A binder to this site on dephospho-CoA kinase has to handle mixed chemistry: a bulky tryptophan at the end of the chain, a helix presenting tyrosine and leucine, and loops with charged side chains and exposed backbone. It must cover the greasy parts without leaving polar groups buried and unpaired.

The target sequence: MIICVCGMIGAGKSLYCKGKNGIVSDCDELGDKEKQLDFTLENELKSENIYHITCYPTQKEREIFKNMDVKYIWINTTYSQCRNNILRRGRERDLKNMVAVLQRNEDILNRYLHSEIRFEVIDIFQTNERW

The starting nanobody (VHH): QVQLQESGGGLVQAGGSLRLSCAASGRTSSLHTVGWFRQAPGKEREFVTAILLNNGIANYADSVKGRFTISRDNAKNTAYLQMNSLKPEDTAVYYCAGSANGPSVRPSGYDYWGQGTQVTVSS

This is the structural model for those sequences.
Amino acid sequence: MIICVCGMIGAGKSLYCKGKNGIVSDCDELGDKEKQLDFTLENELKSENIYHITCYPTQKEREIFKNMDVKYIWINTTYSQCRNNILRRGRERDLKNMVAVLQRNEDILNRYLHSEIRFEVIDIFQTNERW
Amino acid sequence: QVQLQESGGGLVQAGGSLRLSCAASGRTSSLHTVGWFRQAPGKEREFVTAILLNNGIANYADSVKGRFTISRDNAKNTAYLQMNSLKPEDTAVYYCAGSANGPSVRPSGYDYWGQGTQVTVSS
Repeated sequence: MIICVCGMIGAGKSLYCKGKNGIVSDCDELGDKEKQLDFTLENELKSENIYHITCYPTQKEREIFKNMDVKYIWINTTYSQCRNNILRRGRERDLKNMVAVLQRNEDILNRYLHSEIRFEVIDIFQTNERW
Repeated sequence: QVQLQESGGGLVQAGGSLRLSCAASGRTSSLHTVGWFRQAPGKEREFVTAILLNNGIANYADSVKGRFTISRDNAKNTAYLQMNSLKPEDTAVYYCAGSANGPSVRPSGYDYWGQGTQVTVSS
């Protein structure tokens, strides 16, 4: 099964995948989205699960995955916690471009809020904002 | 597992206001999203608004932006829909919807539904 692991930058998508049994497909490791997608498709039958890490699935990914055994999950980390995680992580490329990274997270969150995809919600950081 | 009950519907003049409530009971801690949908006679159930319970962030259908506001009171397990500047085309049965999953603009994204409350806006 393809597990599409979605969420904002700094949400903990890679942390979620640590300790899971399966192959991890990560754009940061593979260089671009097309190489990532090729890796996912080439390896999806080599393990029970393949974890496809993305912020939000592209139209191309959604079209290809619709004919496959796929689950979409959302790593439900708040905007402010994502910002704090990015700062704590200290990646130079993010720190140099924090305005752009935060603007991208606003766009990712907006896509999630307007999504037609049925996401399973995963909390990996504690929150007290509940019923 | 979760029960939702709407209240606050009624008859109002165009330009008026109403506040709808959606009280949740049962396993409410499983909820992530609460939304409002509406259905006019002969039409499909359409998205109005949804709110994320953990942070209060909301989205709105274009037809209600600036006029409607969703809110929640986590202590009372209740969501509210404040409807201002009502128009005759807002006339519909309003449904509260709940999900353990992320928000959706589609009714199929929601697992729990209230019975509906009628809102009628006269001209």

All structures and binding changes here are computational predictions, and none has been observed experimentally. Numbering runs sequentially along each chain, with no antibody scheme applied. Each mutant is compared with the parent sequence, meaning the best design up to that point.

## I57S

I57S, in CDR2, is predicted to be helpful. Serine touches target L113 just as isoleucine does, and binder V105 gains a backbone-to-backbone hydrogen bond with target S115. The smaller side chain may let CDR3 settle against the target. This change joins the parent sequence.

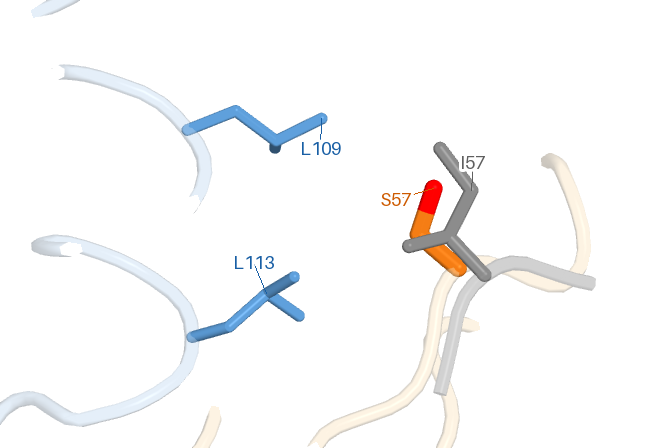
I57S beside target L109 and L113, with the old side chain gray, the new one orange and target residues blue. These views use one predicted model apiece and draw its polar contacts as dashes; only those that persist from model to model count as bonds in the text.

## G102Y/P103V

The CDR3 pair G102Y/P103V is predicted to be very harmful. In the parent, G102 hydrogen-bonds backbone to backbone with target F119, while P103 rests on target Y112 and L113. The mutant cannot be placed reliably. Glycine and proline may set a loop shape that suits this surface, though their effects cannot be separated here.

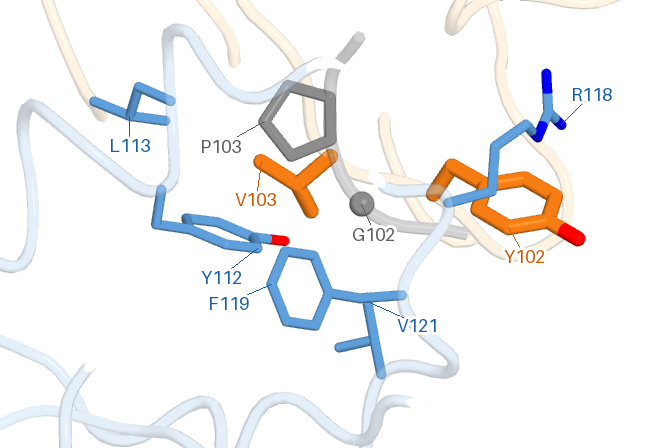
G102Y/P103V with target Y112, L113, R118, F119 and V121.

## L31D

The prediction for L31D, in CDR1, is harmful. Both side chains touch target W131, and the mutant even adds backbone hydrogen bonds from binder residues 29 to 31 to the target's tail. Putting a carboxylate against the indole ring probably costs more than those bonds return.

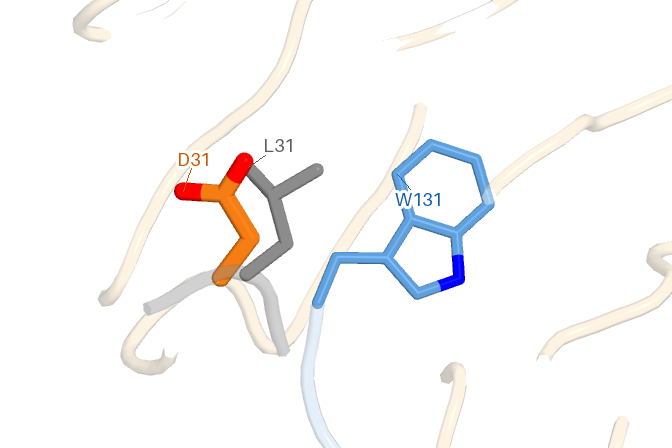
L31D next to target W131.

## D111H

D111H, in CDR3, is predicted to do severe harm. The aspartate forms a salt bridge with target R118, and histidine has no negative charge to offer in its place. That is the likely cause, although the mutant has no trustworthy pose to inspect.

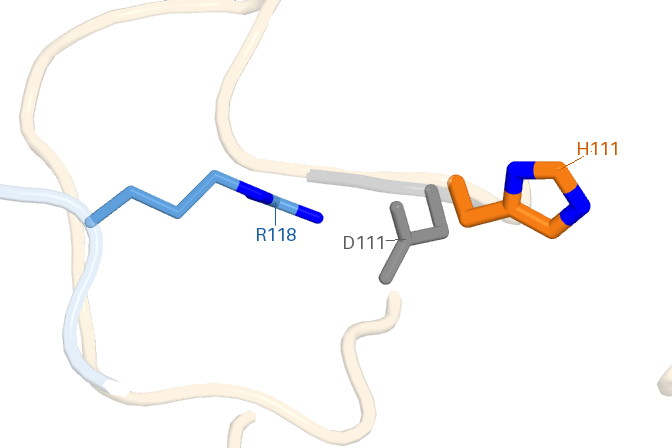
D111H next to target R118.

## N101A/R106L

Together, N101A/R106L in CDR3 are predicted to be very helpful. A101 keeps the contact with target R118 but drops F119. L106 still lies against target E116, without arginine's salt bridge, and binder S108 loses a hydrogen bond to target R118. These losses do not explain the gain, and neither change can take sole credit. Both are carried forward.

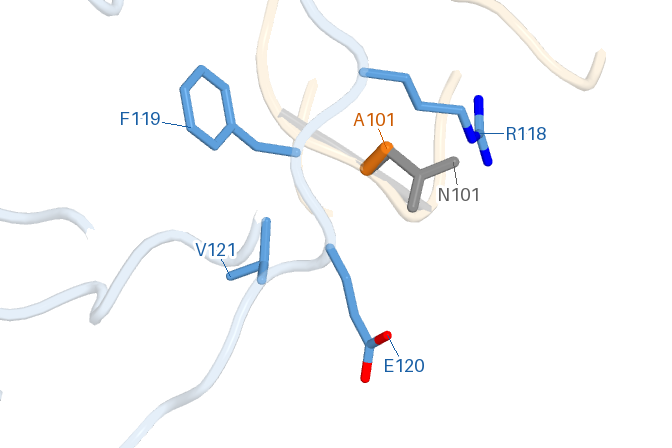
N101A with target R118, F119, E120 and V121.

## T28L

T28L, in CDR1, comes out as harmful in the prediction. Either residue touches target W131, so the greasier side chain finds no new partner. Elsewhere, binder L52 leaves target Y112 and binder N74 leaves target R130, suggesting that the added bulk shifts the fit.

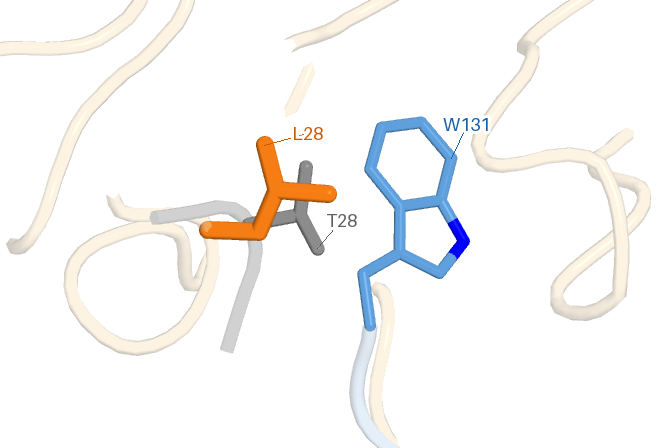
T28L beside target W131.

## N59H

N59H, in CDR2, is predicted to be strongly harmful. Asparagine hydrogen-bonds to target H114 and the backbone of L113, whereas histidine only leans on target L109 and L113. Binder L52 and S57 lose their helix contacts as binder V105 picks up target L113. The amide appears to hold CDR2 in a position that the ring cannot maintain.

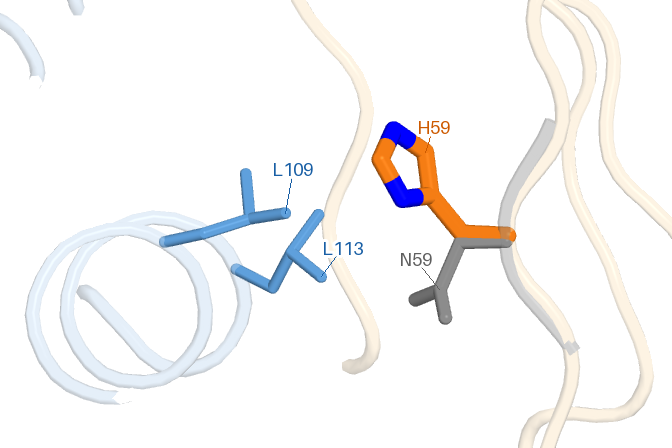
N59H near target L109 and L113, with the old binder laid onto the new pose.

## N55K/S57V

Combining N55K/S57V in CDR2 is predicted to be harmful. Lysine reaches target T78, which asparagine only grazes, and valine keeps the contact with target L113. However, binder L52 and N74 lose target Y112 and R130, respectively. Valine's resemblance to the original isoleucine makes it a suspect, but either change could be responsible.

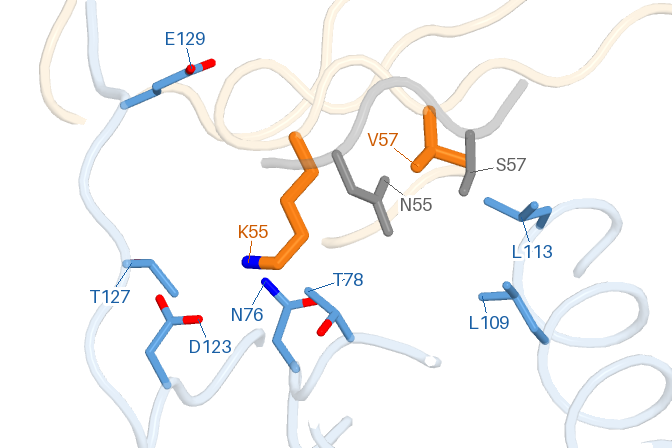
N55K/S57V with nearby target residues, including T78, L109, L113 and E129.

## L53F

A harmful effect is predicted for L53F in CDR2. Phenylalanine meets target W131 as leucine does, but binder N74 loses its hydrogen bond to that tryptophan and its contact with target R130. The larger ring plausibly crowds the pocket holding the tryptophan.

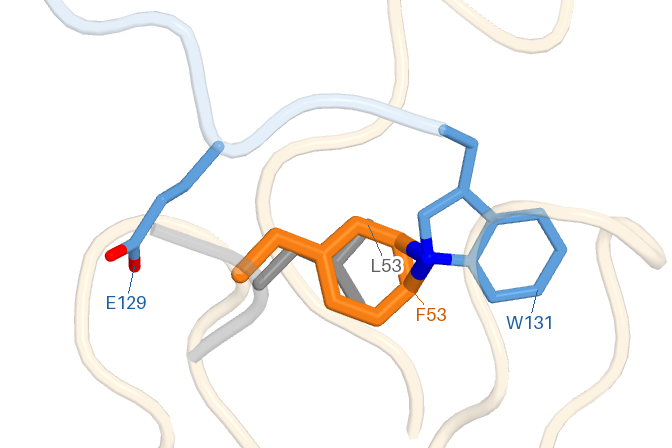
L53F with target E129 and W131.

## A101P/V105T

A101P/V105T, in CDR3, is predicted to be very harmful. Proline retains alanine's contact with target R118. Threonine only brushes target H114 and S115, where valine sits against the first and makes a backbone hydrogen bond with the second. Either proline's rigidity or threonine's polarity could displace the loop, and new hydrogen bonds from binder N54 and N74 do not compensate.

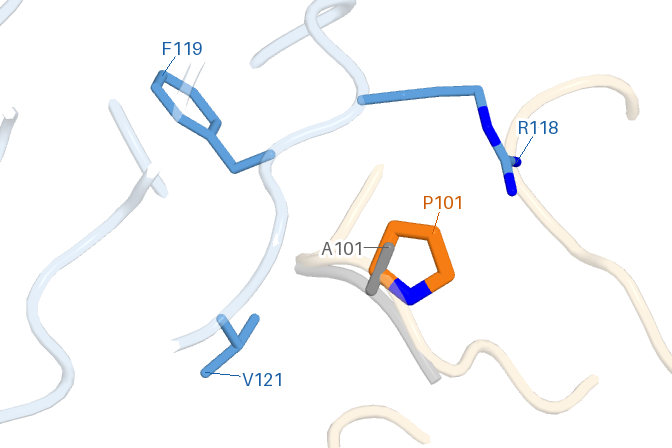
A101P with target R118, F119 and V121.

## G102S/L106T

The model rates G102S/L106T, also in CDR3, as harmful. Serine keeps glycine's backbone bond and adds contact with target Y112 and F119, plus hydrogen bonds to the I117 and F119 backbone. Meanwhile, T106 loses leucine's hold on target E116, binder V105 loses target H114 and S115, and binder N59 loses its bond to target L113. Local gains seem to be outweighed by losses nearby, with neither change isolated.

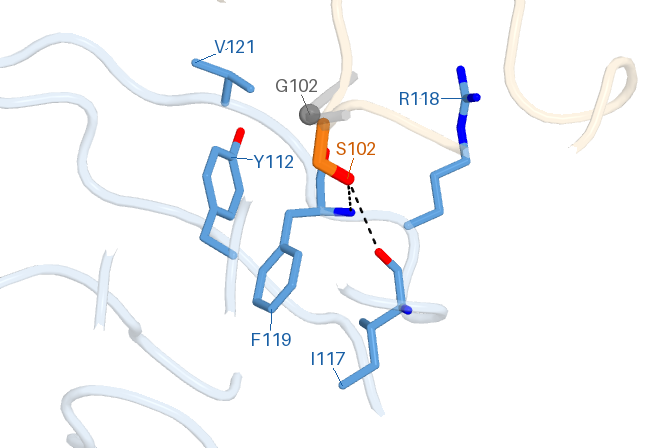
G102S among target Y112, I117, R118, F119 and V121.

## A58N

A58N, in CDR2, is predicted to be harmless but brings no benefit, so it is not kept. Both residues make only glancing contact with target L113, which probably explains the tolerance. Binder S99 gains a hydrogen bond to target R118, while binder L52 loses target Y112.

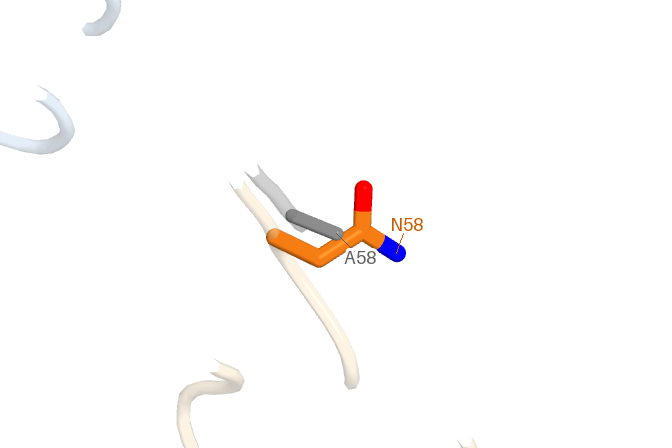
A58N, with no target residue near enough to draw.

## D111N

D111N is predicted to be severely harmful. Asparagine has nearly the shape of aspartate but no charge, and the CDR3 salt bridge with target R118 gives way to a marginal contact. Binder G109 also loses its backbone hydrogen bond to that arginine. Taken with D111H, this points to the negative charge as the important feature.

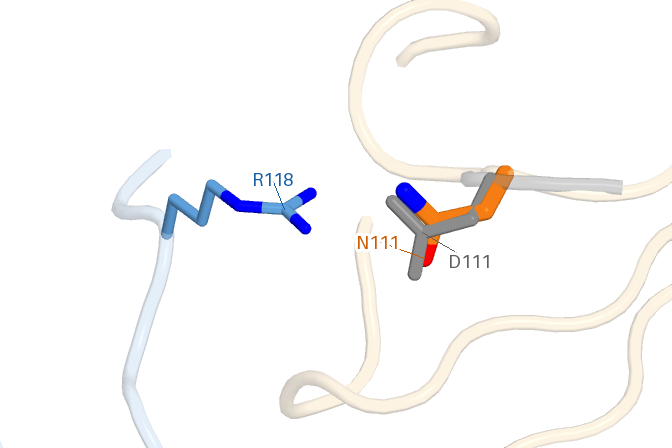
D111N beside target R118.

## N54K/V105T

N54K/V105T, spanning CDR2 and CDR3, is expected to be harmful. Where asparagine hardly engages, lysine bonds to the target N76 backbone, touches T78 and forms a salt bridge with D123. Threonine keeps target H114 but loses valine's backbone bond to S115, and binder T28 and A79 come away from target W131. V105T appears in both this and an earlier harmful pair, which is suggestive but not proof.

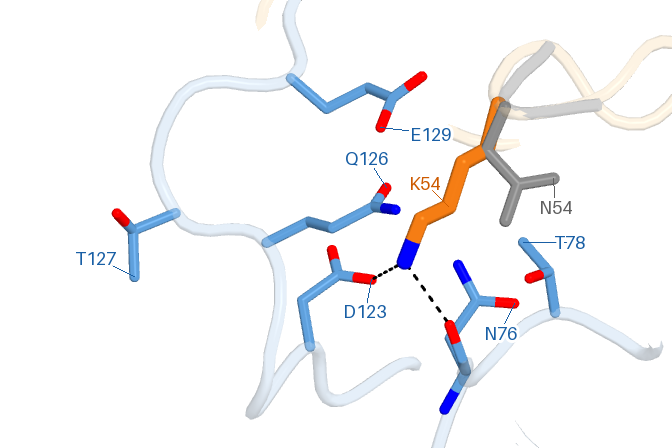
N54K with surrounding target residues, including N76, T78 and D123.

## N55Q

For N55Q, in CDR2, the predicted effect is helpful. Asparagine merely skims target T78 and E129, while glutamine rests on T78 and hydrogen-bonds to the target Y79 backbone. The extra methylene apparently gives the amide the reach it needs. Binder N54 and N74 gain bonds to target N76 and E129, although binder S57 and N74 lose contact with target L113 and R130. Q55 enters the parent sequence.

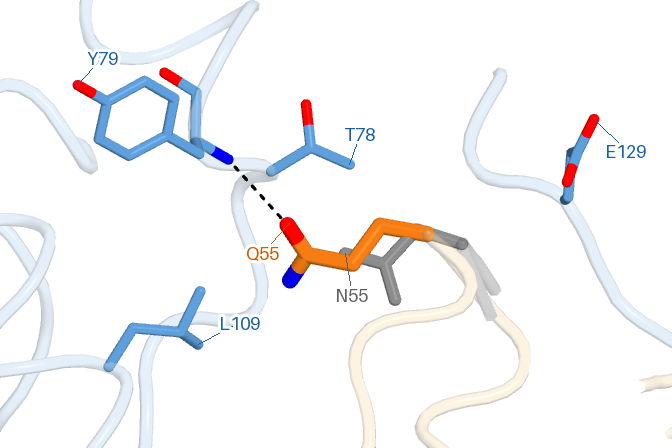
N55Q with target T78, Y79, L109 and E129.

## L106K

L106K, in CDR3, is predicted to be neutral, and leucine stays. Lysine keeps the contact with target E116 and adds a salt bridge, while binder V105 loses touch with that glutamate. The ion pair may only repay the cost of stripping water from the two charges.

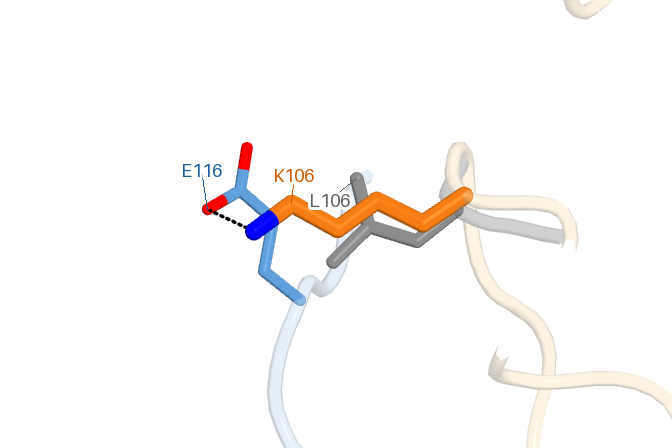
L106K beside target E116.

## L53E

L53E is predicted to be a harmful change to CDR2. Glutamate still touches target W131, but binder T28 no longer does, and binder N74 loses its hydrogen bonds to target E129 and W131. As with L31D, a charge seems a poor substitute for leucine beside the indole.

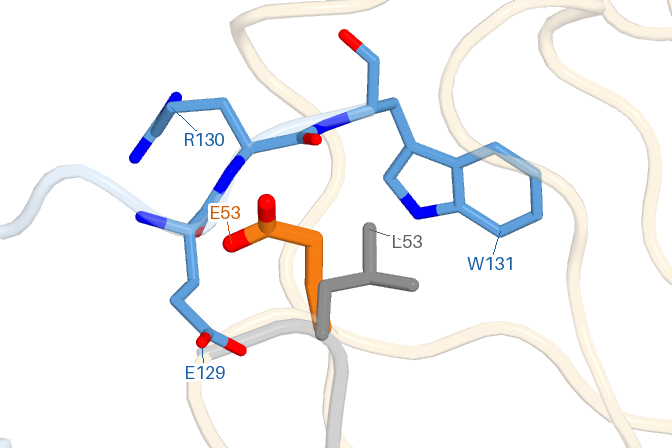
L53E with target E129, R130 and W131.

## Q55F

Q55F, in CDR2, is predicted to be highly harmful. Phenylalanine contacts target T78 and L109, but its ring cannot replace glutamine's hydrogen bond to the target Y79 backbone. The bonds from binder N54 and N74 that arrived with glutamine also disappear. This position appears to reward a well-placed polar group over hydrophobic bulk.

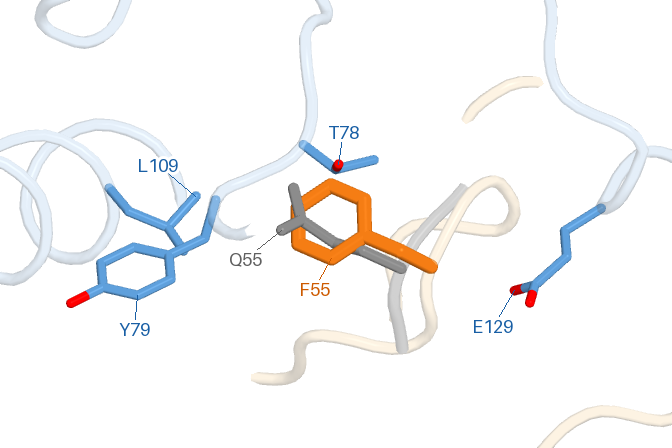
Q55F with target T78, Y79, L109 and E129.

## What this target wants

The best design overall carries N55Q/I57S/N101A/R106L. Its modelled interface is confident, and it is predicted to bind far better than the starting nanobody.

Its sequence: QVQLQESGGGLVQAGGSLRLSCAASGRTSSLHTVGWFRQAPGKEREFVTAILLNQGSANYADSVKGRFTISRDNAKNTAYLQMNSLKPEDTAVYYCAGSAAGPSVLPSGYDYWGQGTQVTVSS

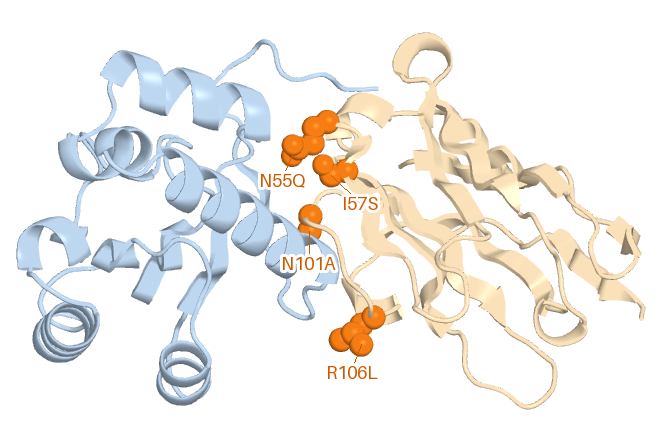
The final complex, with the target pale blue, the binder pale orange and side chains that differ from the start as orange spheres.

Around target W131, the predictions favor a snug, uncharged pocket, formed by binder A24, T28, L31, V34, L53, N74, N77 and A79. Avoid acids at 31 and 53 and extra bulk at 28 and 53.

Along the target helix, they favor binder L52 and P103 against target Y112 and L113, a small serine at 57 and the hydrogen-bonding amide of N59. Binder position 55 does best with glutamine, which reaches the target Y79 backbone. The rings tried at 55 and 59 fare very badly.

In CDR3, the predictions favor a negative charge at 111 facing target R118, and retaining G102 and V105, which pair with the backbone of target F119 and S115. A101 with L106 is a favorable combination, and lysine serves about as well at 106. Added hydrogen bonds or salt bridges do not guarantee a predicted gain, so check what each change disturbs elsewhere.